Mutational analysis of a nanobody modelled against a diamine N-acetyltransferase

The surface covered by the nanobody lay in the C-terminal part of the target, a diamine N-acetyltransferase from the Terrabacteria group of bacteria. It spanned two helices, a short loop and neighboring strands, with hydrophobic side chains flanked by charged ones. Nothing was measured in a laboratory: the structures and the effects of all mutations were computed.

Target sequence: MVRIEKLHEQNVKDCLHLKVTEDQDSFVSSFTESLAKAFIYYNQVTPFVIYNGTRVVGFILIRFNPDQNNYFIWQFLIDQHDQGKGYGEKALLQTIDWIRMDPRNQEIVTTYKIGNEKAVNLFNKFGFEQFEKIEDEVNVKLSL

Starting nanobody sequence: EVQLVESGGGLVQAGGSLRLSCVASGISVSNAAIAWYRQPPGNERDWVATITENKIYYADSVKGRFTVSRDNAKNTLYLQMNSLEPEDTATYYCWDIRKDIWGQGTLVTVSS

Structure prediction before any mutation:
Amino acid sequence: MVRIEKLHEQNVKDCLHLKVTEDQDSFVSSFTESLAKAFIYYNQVTPFVIYNGTRVVGFILIRFNPDQNNYFIWQFLIDQHDQGKGYGEKALLQTIDWIRMDPRNQEIVTTYKIGNEKAVNLFNKFGFEQFEKIEDEVNVKLSL
Amino acid sequence: EVQLVESGGGLVQAGGSLRLSCVASGISVSNAAIAWYRQPPGNERDWVATITENKIYYADSVKGRFTVSRDNAKNTLYLQMNSLEPEDTATYYCWDIRKDIWGQGTLVTVSS
């Protein structure tokens, strides 16, 4: 059973072992980098741990942008050994559900690098649409 | 109140065709983001296709066999399913992604 839960002191160590494949290293920030961002932007971000049953399989970091009334999915990581099992899809659905509960939100935005086919396939399922391409990154959004 | 109602399911022989309908009320299908999912017996829901204002996306397993279309006058989405296989047996749902509304589903059974 896939679920998301906020990051807290009892689950943070289990996240330290999360890794993507070598092909993905250039597309995806590490959990440690995400934690540093969460510390710096602590009042704007919400970090989620992704579970399958009792096992940590991934991590999501979202940020609320009050100037634009949107959420940005800043980091989205599934451990290399847990990819291709639908865990990302289920975690994204629950993240969207969490965001819907914030009445300020008008849209969800994210960015991925060109060549990240797993990100493309995942966000297409949920109807995210490209609105911008800058250098090697694509910006996509879902209006709510 | 937003509602989606699927229909058109039934029993069909392998190689046959069916067209499913997703009738919307409380929203306009012309500018909605709607996905088709299916749930095979005893399994989890699988993504089938997504239609937005601008694009249509299909799962690899159905690409070339299934087509999504709109009828704005009837406020209805269609899923045309051709070359059906027993593995396509499932309950089919439409889902308004933005409103988070699911239909009740319609059962498709493909016999060999």

Residues were numbered sequentially along each chain. In the starting model, the nanobody's CDR3 placed W95 and I97 against a hydrophobic patch formed by target L93, F126 and L142. CDR2 lay along target N124 to E129, while framework residues Y37, E44 and W47 met target E89, K90 and K125, respectively. Each variant was made from the best design up to that point, here called the working design, and was compared with it.

E53K, in CDR2, decreased predicted affinity and was not kept. The nanobody's E53 had sat close to the like charge of target E129, so a lysine might have been expected to form a salt bridge. Instead, K53 hardly reached E129, and the adjacent nanobody residue N54 lost both its hydrogen bond and its packing with that glutamate. The charge reversal apparently disturbed useful contacts without supplying a new one.

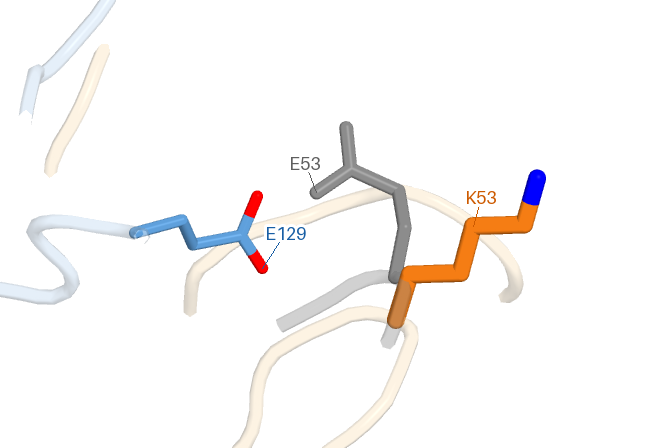
E53K is shown near target E129, with the old side chain in gray, the new one in orange and the target in blue. Each close-up shows one of several predicted models, with close polar atoms joined by dashes; some don't hold up in repeat predictions, and the text doesn't count them.

N54Q, one position along CDR2, was predicted to be advantageous and became the working design. The asparagine had hydrogen-bonded to and packed against target E129. The glutamine kept the packing, bonded to E129 through its own backbone and added a hydrogen bond to the backbone of target Q130. Its extra methylene group probably gave it the reach to engage more of this strand. Elsewhere in the nanobody, E53 gained a backbone hydrogen bond to E129, R98 formed a salt bridge with the same residue, and T50 packed against target K125.

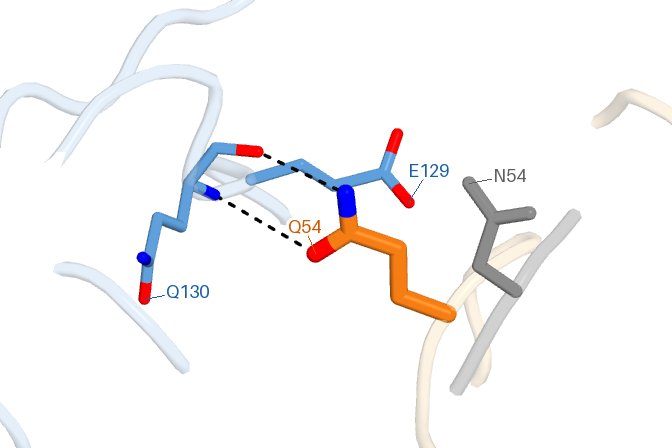
N54Q is shown with target E129 and Q130.

I97E, in CDR3, caused a large decrease in predicted affinity and was rejected. The isoleucine had rested against target F126 and L142, with its backbone hydrogen-bonded to target R100. The variant could not be placed reliably on the target, so its contacts were unknown. A likely explanation was the cost of stripping water from a carboxylate to set it against a hydrophobic patch.

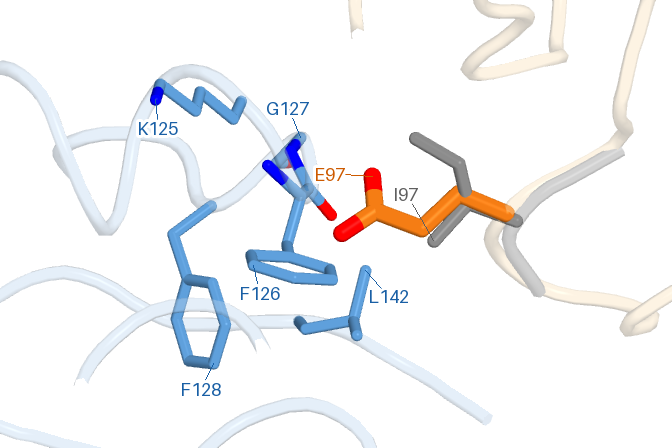
I97E is overlaid on the earlier pose, with target F126, L142 and nearby residues.

Y57F, in CDR2, was predicted to be tolerated, and with no clear gain the working design kept its tyrosine. Both aromatic side chains packed against target N124. The tyrosine hydroxyl had no hydrogen-bonding partner on the target at this stage, which probably explained why its removal mattered so little.

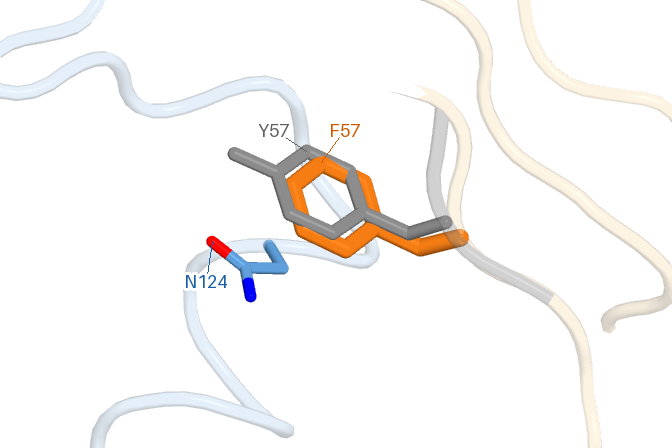
Y57F is shown beside target N124.

D100Q, in CDR3, was predicted to be severely damaging and was discarded. The nanobody's aspartate had packed against target R100 while lying near the like charge of target D97. Glutamine removed that possible repulsion, but the variant yielded no dependable binding mode. The attraction to R100, which had appeared as a salt bridge in the starting model, may have mattered more, although the greater length of glutamine could also have contributed.

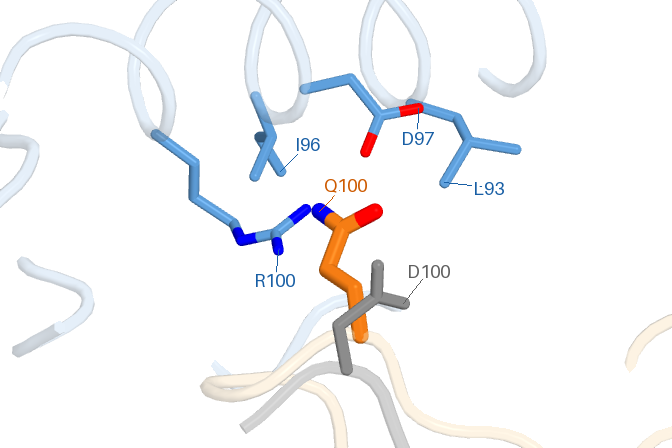
D100Q is shown with target L93, I96, D97 and R100.

With K55Y, in CDR2, predicted affinity increased, and the mutation was carried forward. The lysine had made no consistent contact with the target. The tyrosine packed against target N124 and E129 and hydrogen-bonded to the backbone of target N124 and F128, while nanobody Y57 gained a hydrogen bond and packing with target N121. A rigid ring bearing a polar group appeared well suited to this junction of helix and loop, where it could both cover surface and engage the main chain.

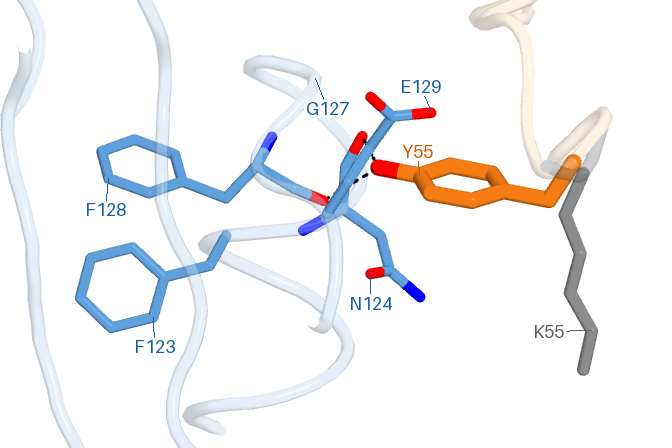
K55Y is shown with target F123, N124, G127, F128 and E129.

T50Q+D100E, which combined mutations in CDR2 and CDR3, lowered predicted affinity sharply and was not retained. The nanobody's T50 had packed against target K125 and hydrogen-bonded to its backbone, and its D100 had formed a salt bridge with target R100. The variant gave no credible docking arrangement. Both replacements lengthened a short side chain and may have upset a close fit, but neither was tested alone, so the loss could not be assigned to one of them.

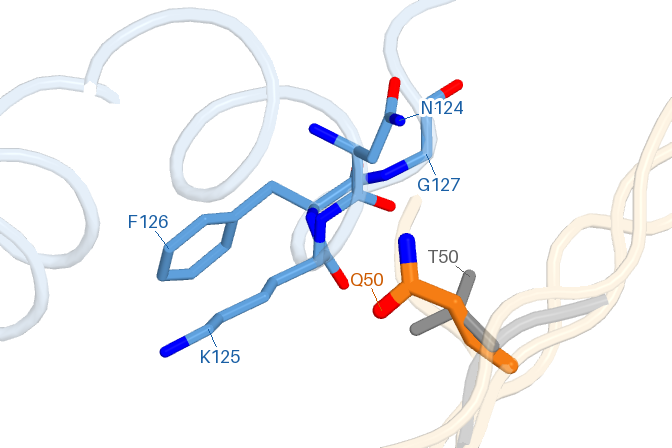
T50Q, from the T50Q+D100E variant, is overlaid on the earlier pose with target N124 to G127.

R98E, in CDR3, was predicted to be highly damaging and was set aside. The arginine had formed a salt bridge with target E129 and packed against target S143. The position of the variant on the target was too uncertain for contacts to be read. The reversal would have removed an ion pair and brought another negative charge toward E129, which already had nanobody E53 nearby, and this probably accounted for the result.

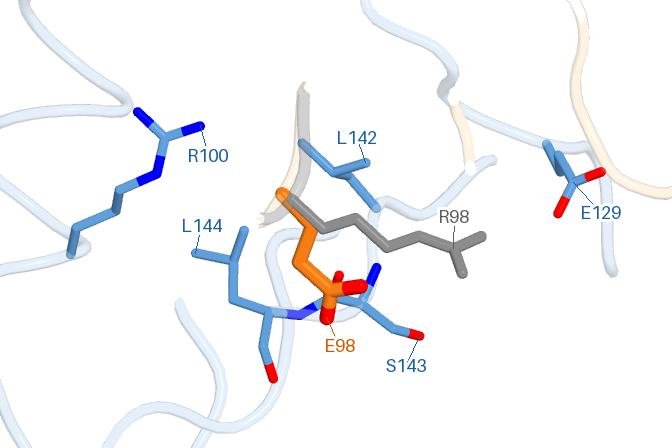
R98E is overlaid on the earlier pose, with target R100, E129, L142, S143 and L144.

E53K, now tested alongside Q54 and Y55, decreased predicted affinity and was not adopted. The backbone hydrogen bond from nanobody residue 53 to target E129 disappeared, and the lysine made only glancing contact there. Nanobody R98 gained a hydrogen bond to the backbone of target S143, which evidently did not compensate.

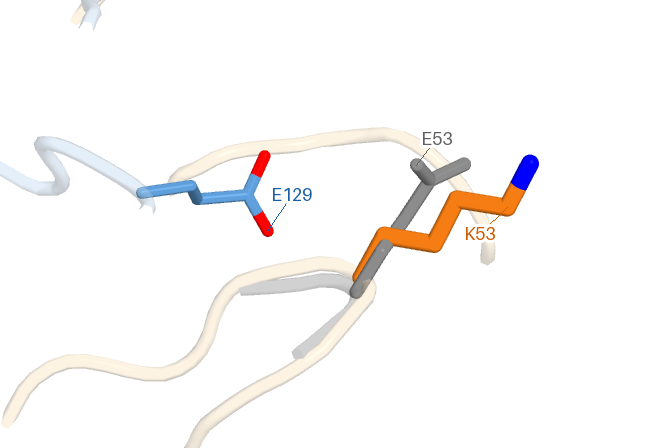
E53K is shown near target E129 in the design carrying Q54 and Y55.

N31D, in CDR1, increased predicted affinity and entered the working design. Neither the asparagine nor the aspartate touched the target consistently. Elsewhere, nanobody Y55 gained packing against target G127, and the backbone of nanobody R98 gained a hydrogen bond to target R100, although the salt bridge between nanobody D100 and that arginine was lost. An indirect effect on the loops was possible, but the contacts offered no clear explanation.

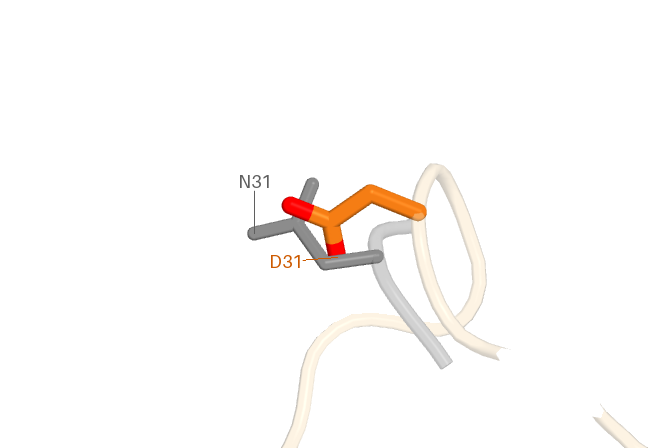
N31D is shown with no target residue close enough to be drawn.

E53K, introduced into the design carrying D31, was predicted to be strongly damaging and was dropped. As before, the lysine scarcely met target E129 and the backbone hydrogen bond was lost. The two contacts gained with N31D also disappeared, while nanobody Y55 packed against E129 and the salt bridge from nanobody D100 returned. Across these backgrounds, the lysine seemed to loosen the hold of CDR2 on the target strand, showing that opposite charges need not pair simply because they are near each other.

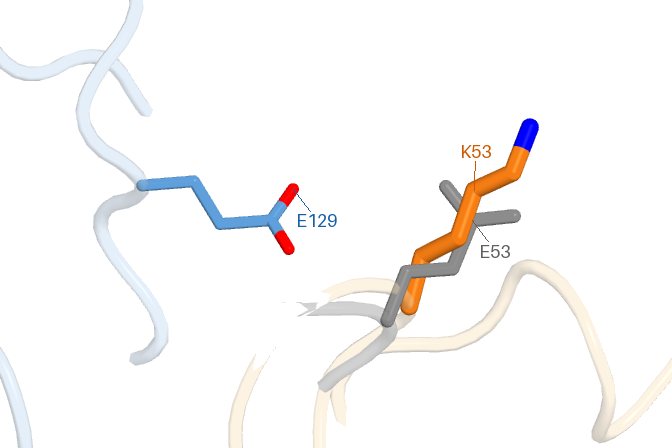
E53K is shown near target E129 in the design carrying D31.

Y57T, in CDR2, produced a large fall in predicted affinity and left the working design unchanged. The tyrosine had packed against target N121 and N124 and hydrogen-bonded to N121. In the variant the nanobody adopted a different pose, with T57 bonding to the backbone of target K125 and packing against target G127. Since phenylalanine had been tolerated earlier, the ring may have helped to hold the nanobody's orientation in this background.

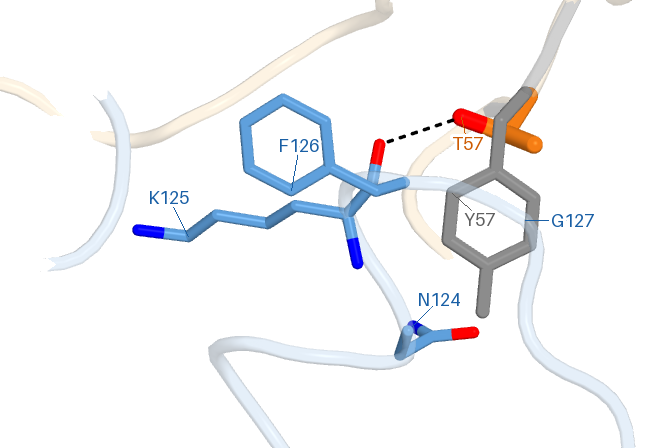
Y57T is shown with target N124 to G127, with the earlier nanobody overlaid on the variant's pose.

S30G, in CDR1, left predicted affinity essentially unchanged and was not carried forward. Neither residue made a lasting contact with the target. Glycine allows more backbone flexibility than serine, but this had no evident consequence at a position outside the interface.

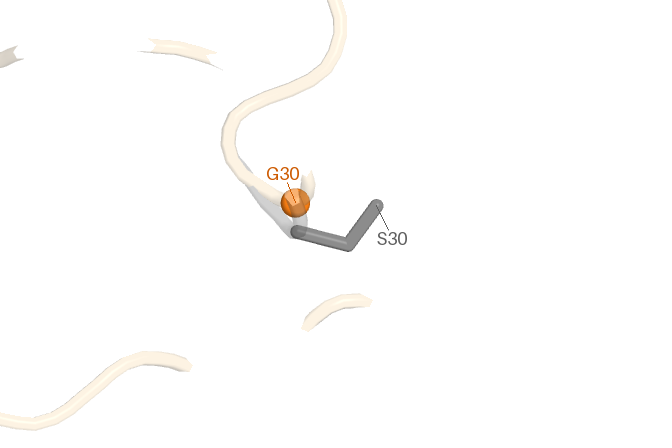
S30G is shown with no target residue within drawing range.

Y55V, in CDR2, was predicted to be damaging, so the tyrosine stayed. Y55 had packed against target N124, G127 and F128 and hydrogen-bonded to the backbone of N124 and F128, whereas valine maintained none of these contacts. Valine was probably too short to reach the surface, and its side chain cannot form hydrogen bonds. The result also suggested that the benefit of K55Y had come from the tyrosine's own contacts, beyond the removal of a charge.

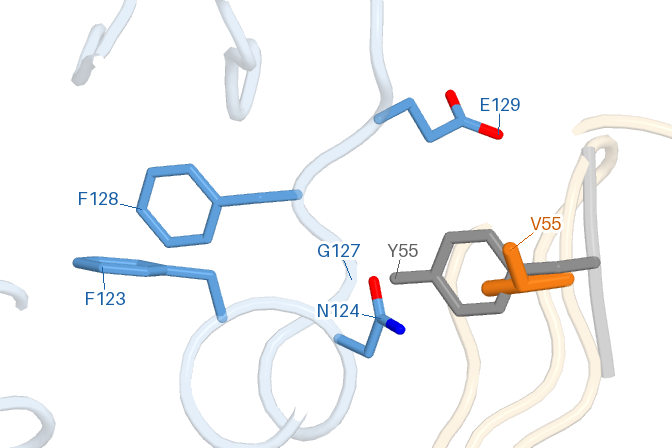
Y55V is shown with target F123, N124, G127, F128 and E129.

I56T, in CDR2, was predicted to be tolerated but offered no advantage and was not kept. Although position 56 lay between two residues that contacted the target, neither isoleucine nor threonine engaged it steadily. This was consistent with the indifference to a more polar side chain.

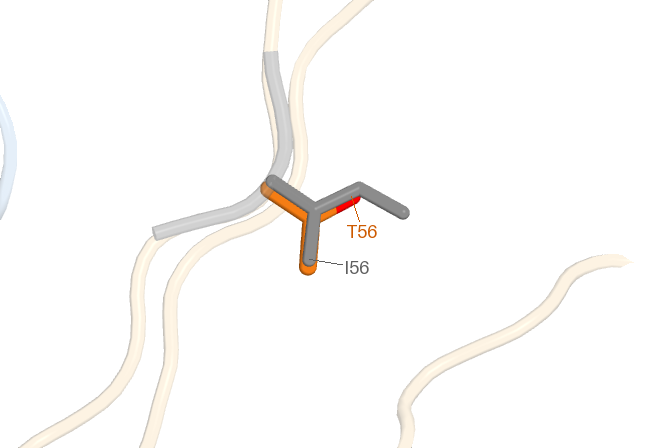
I56T is shown without target residues, as none lay close enough.

A33V+Y57T, spanning CDR1 and CDR2, was predicted to be advantageous, and both mutations joined the working design. The nanobody's A33 had only grazed target G127, whereas V33 packed against it. T57 gave up the tyrosine's contacts with target N121 but kept the packing against target N124. Nanobody Y55 gained a hydrogen bond to N124, and nanobody Q54 gained packing against target Q130 while losing its backbone hydrogen bond to target E129.

Because Y57T alone had been strongly damaging in the same working design, V33 accounted for the difference between those two variants. It may have steadied the pose by filling space over a glycine, which has no side chain. A33V was not tested alone, so whether T57 added anything remained unknown.

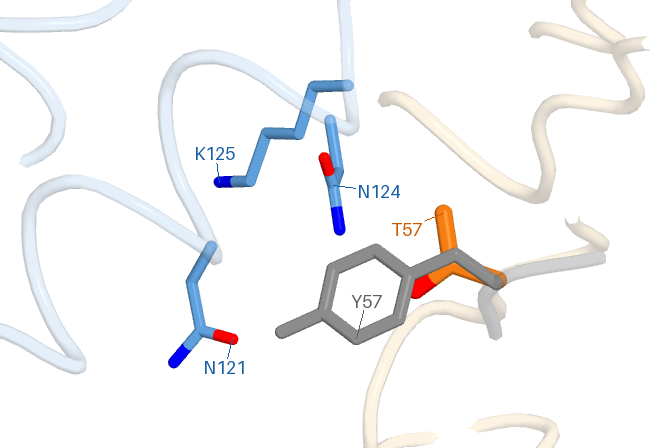
Y57T, from the A33V+Y57T variant, is shown with target N121, N124 and K125.

A35E, assigned to CDR1, decreased predicted affinity greatly and was rejected. The alanine had made no regular contact with the target. The glutamate lay close to the like charge of target E89, in a pose different from that of the working design. Repulsion, added bulk or both may have displaced the nanobody.

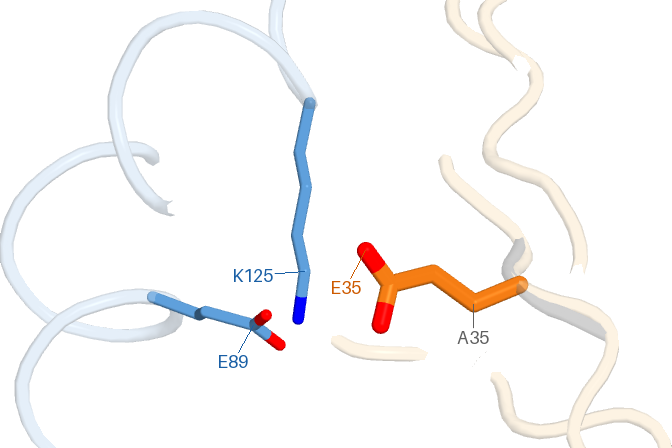
A35E is shown with target E89 and K125, with the earlier nanobody overlaid on the variant's pose.

The best design overall carried N31D+A33V+N54Q+K55Y+Y57T. Its predicted affinity was far higher than that of the starting nanobody, and its interface was modelled with confidence.

Final nanobody sequence: EVQLVESGGGLVQAGGSLRLSCVASGISVSDAVIAWYRQPPGNERDWVATITEQYITYADSVKGRFTVSRDNAKNTLYLQMNSLEPEDTATYYCWDIRKDIWGQGTLVTVSS

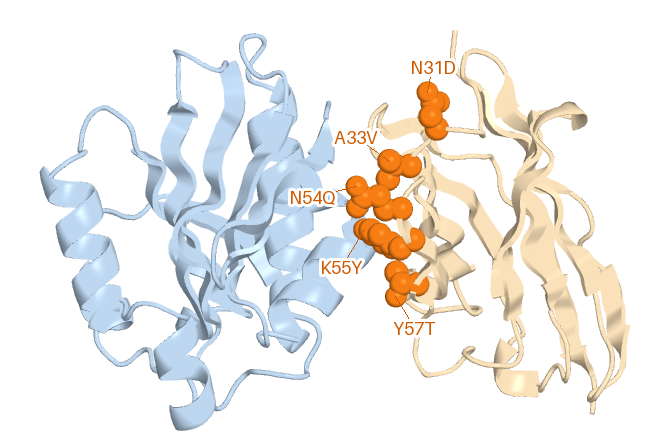
The final complex is shown with the target in pale blue, the nanobody in pale orange and the mutated side chains as orange spheres.

Taken together, the predictions favored a binder that covered the target's hydrophobic patch and hydrogen-bonded to the exposed backbone beside it. In CDR3, this meant hydrophobic W95 and I97 against target L93, F126 and L142, a positive R98 paired with target E129, and a short, acidic D100 next to target R100. In CDR2, it meant glutamine at position 54 to reach target Q130 and tyrosine at position 55 to span target N124 to F128. Valine at position 33 was favored over target G127 when position 57 was threonine, and aspartate was preferred at position 31 for unclear reasons. The nanobody's E44, W47, T50, T52 and W95 made contacts in both the starting and final models, but their individual contributions were not tested.

The predictions disfavored glutamate at nanobody positions 35, 97 and 98, glutamine at position 100, and lengthening residues 50 and 100 together. They also argued against valine at position 55, threonine at position 57 without V33, and lysine at position 53 despite the nearby negative charge on the target. Positions 30 and 56 tolerated the mutations tried, without any predicted gain.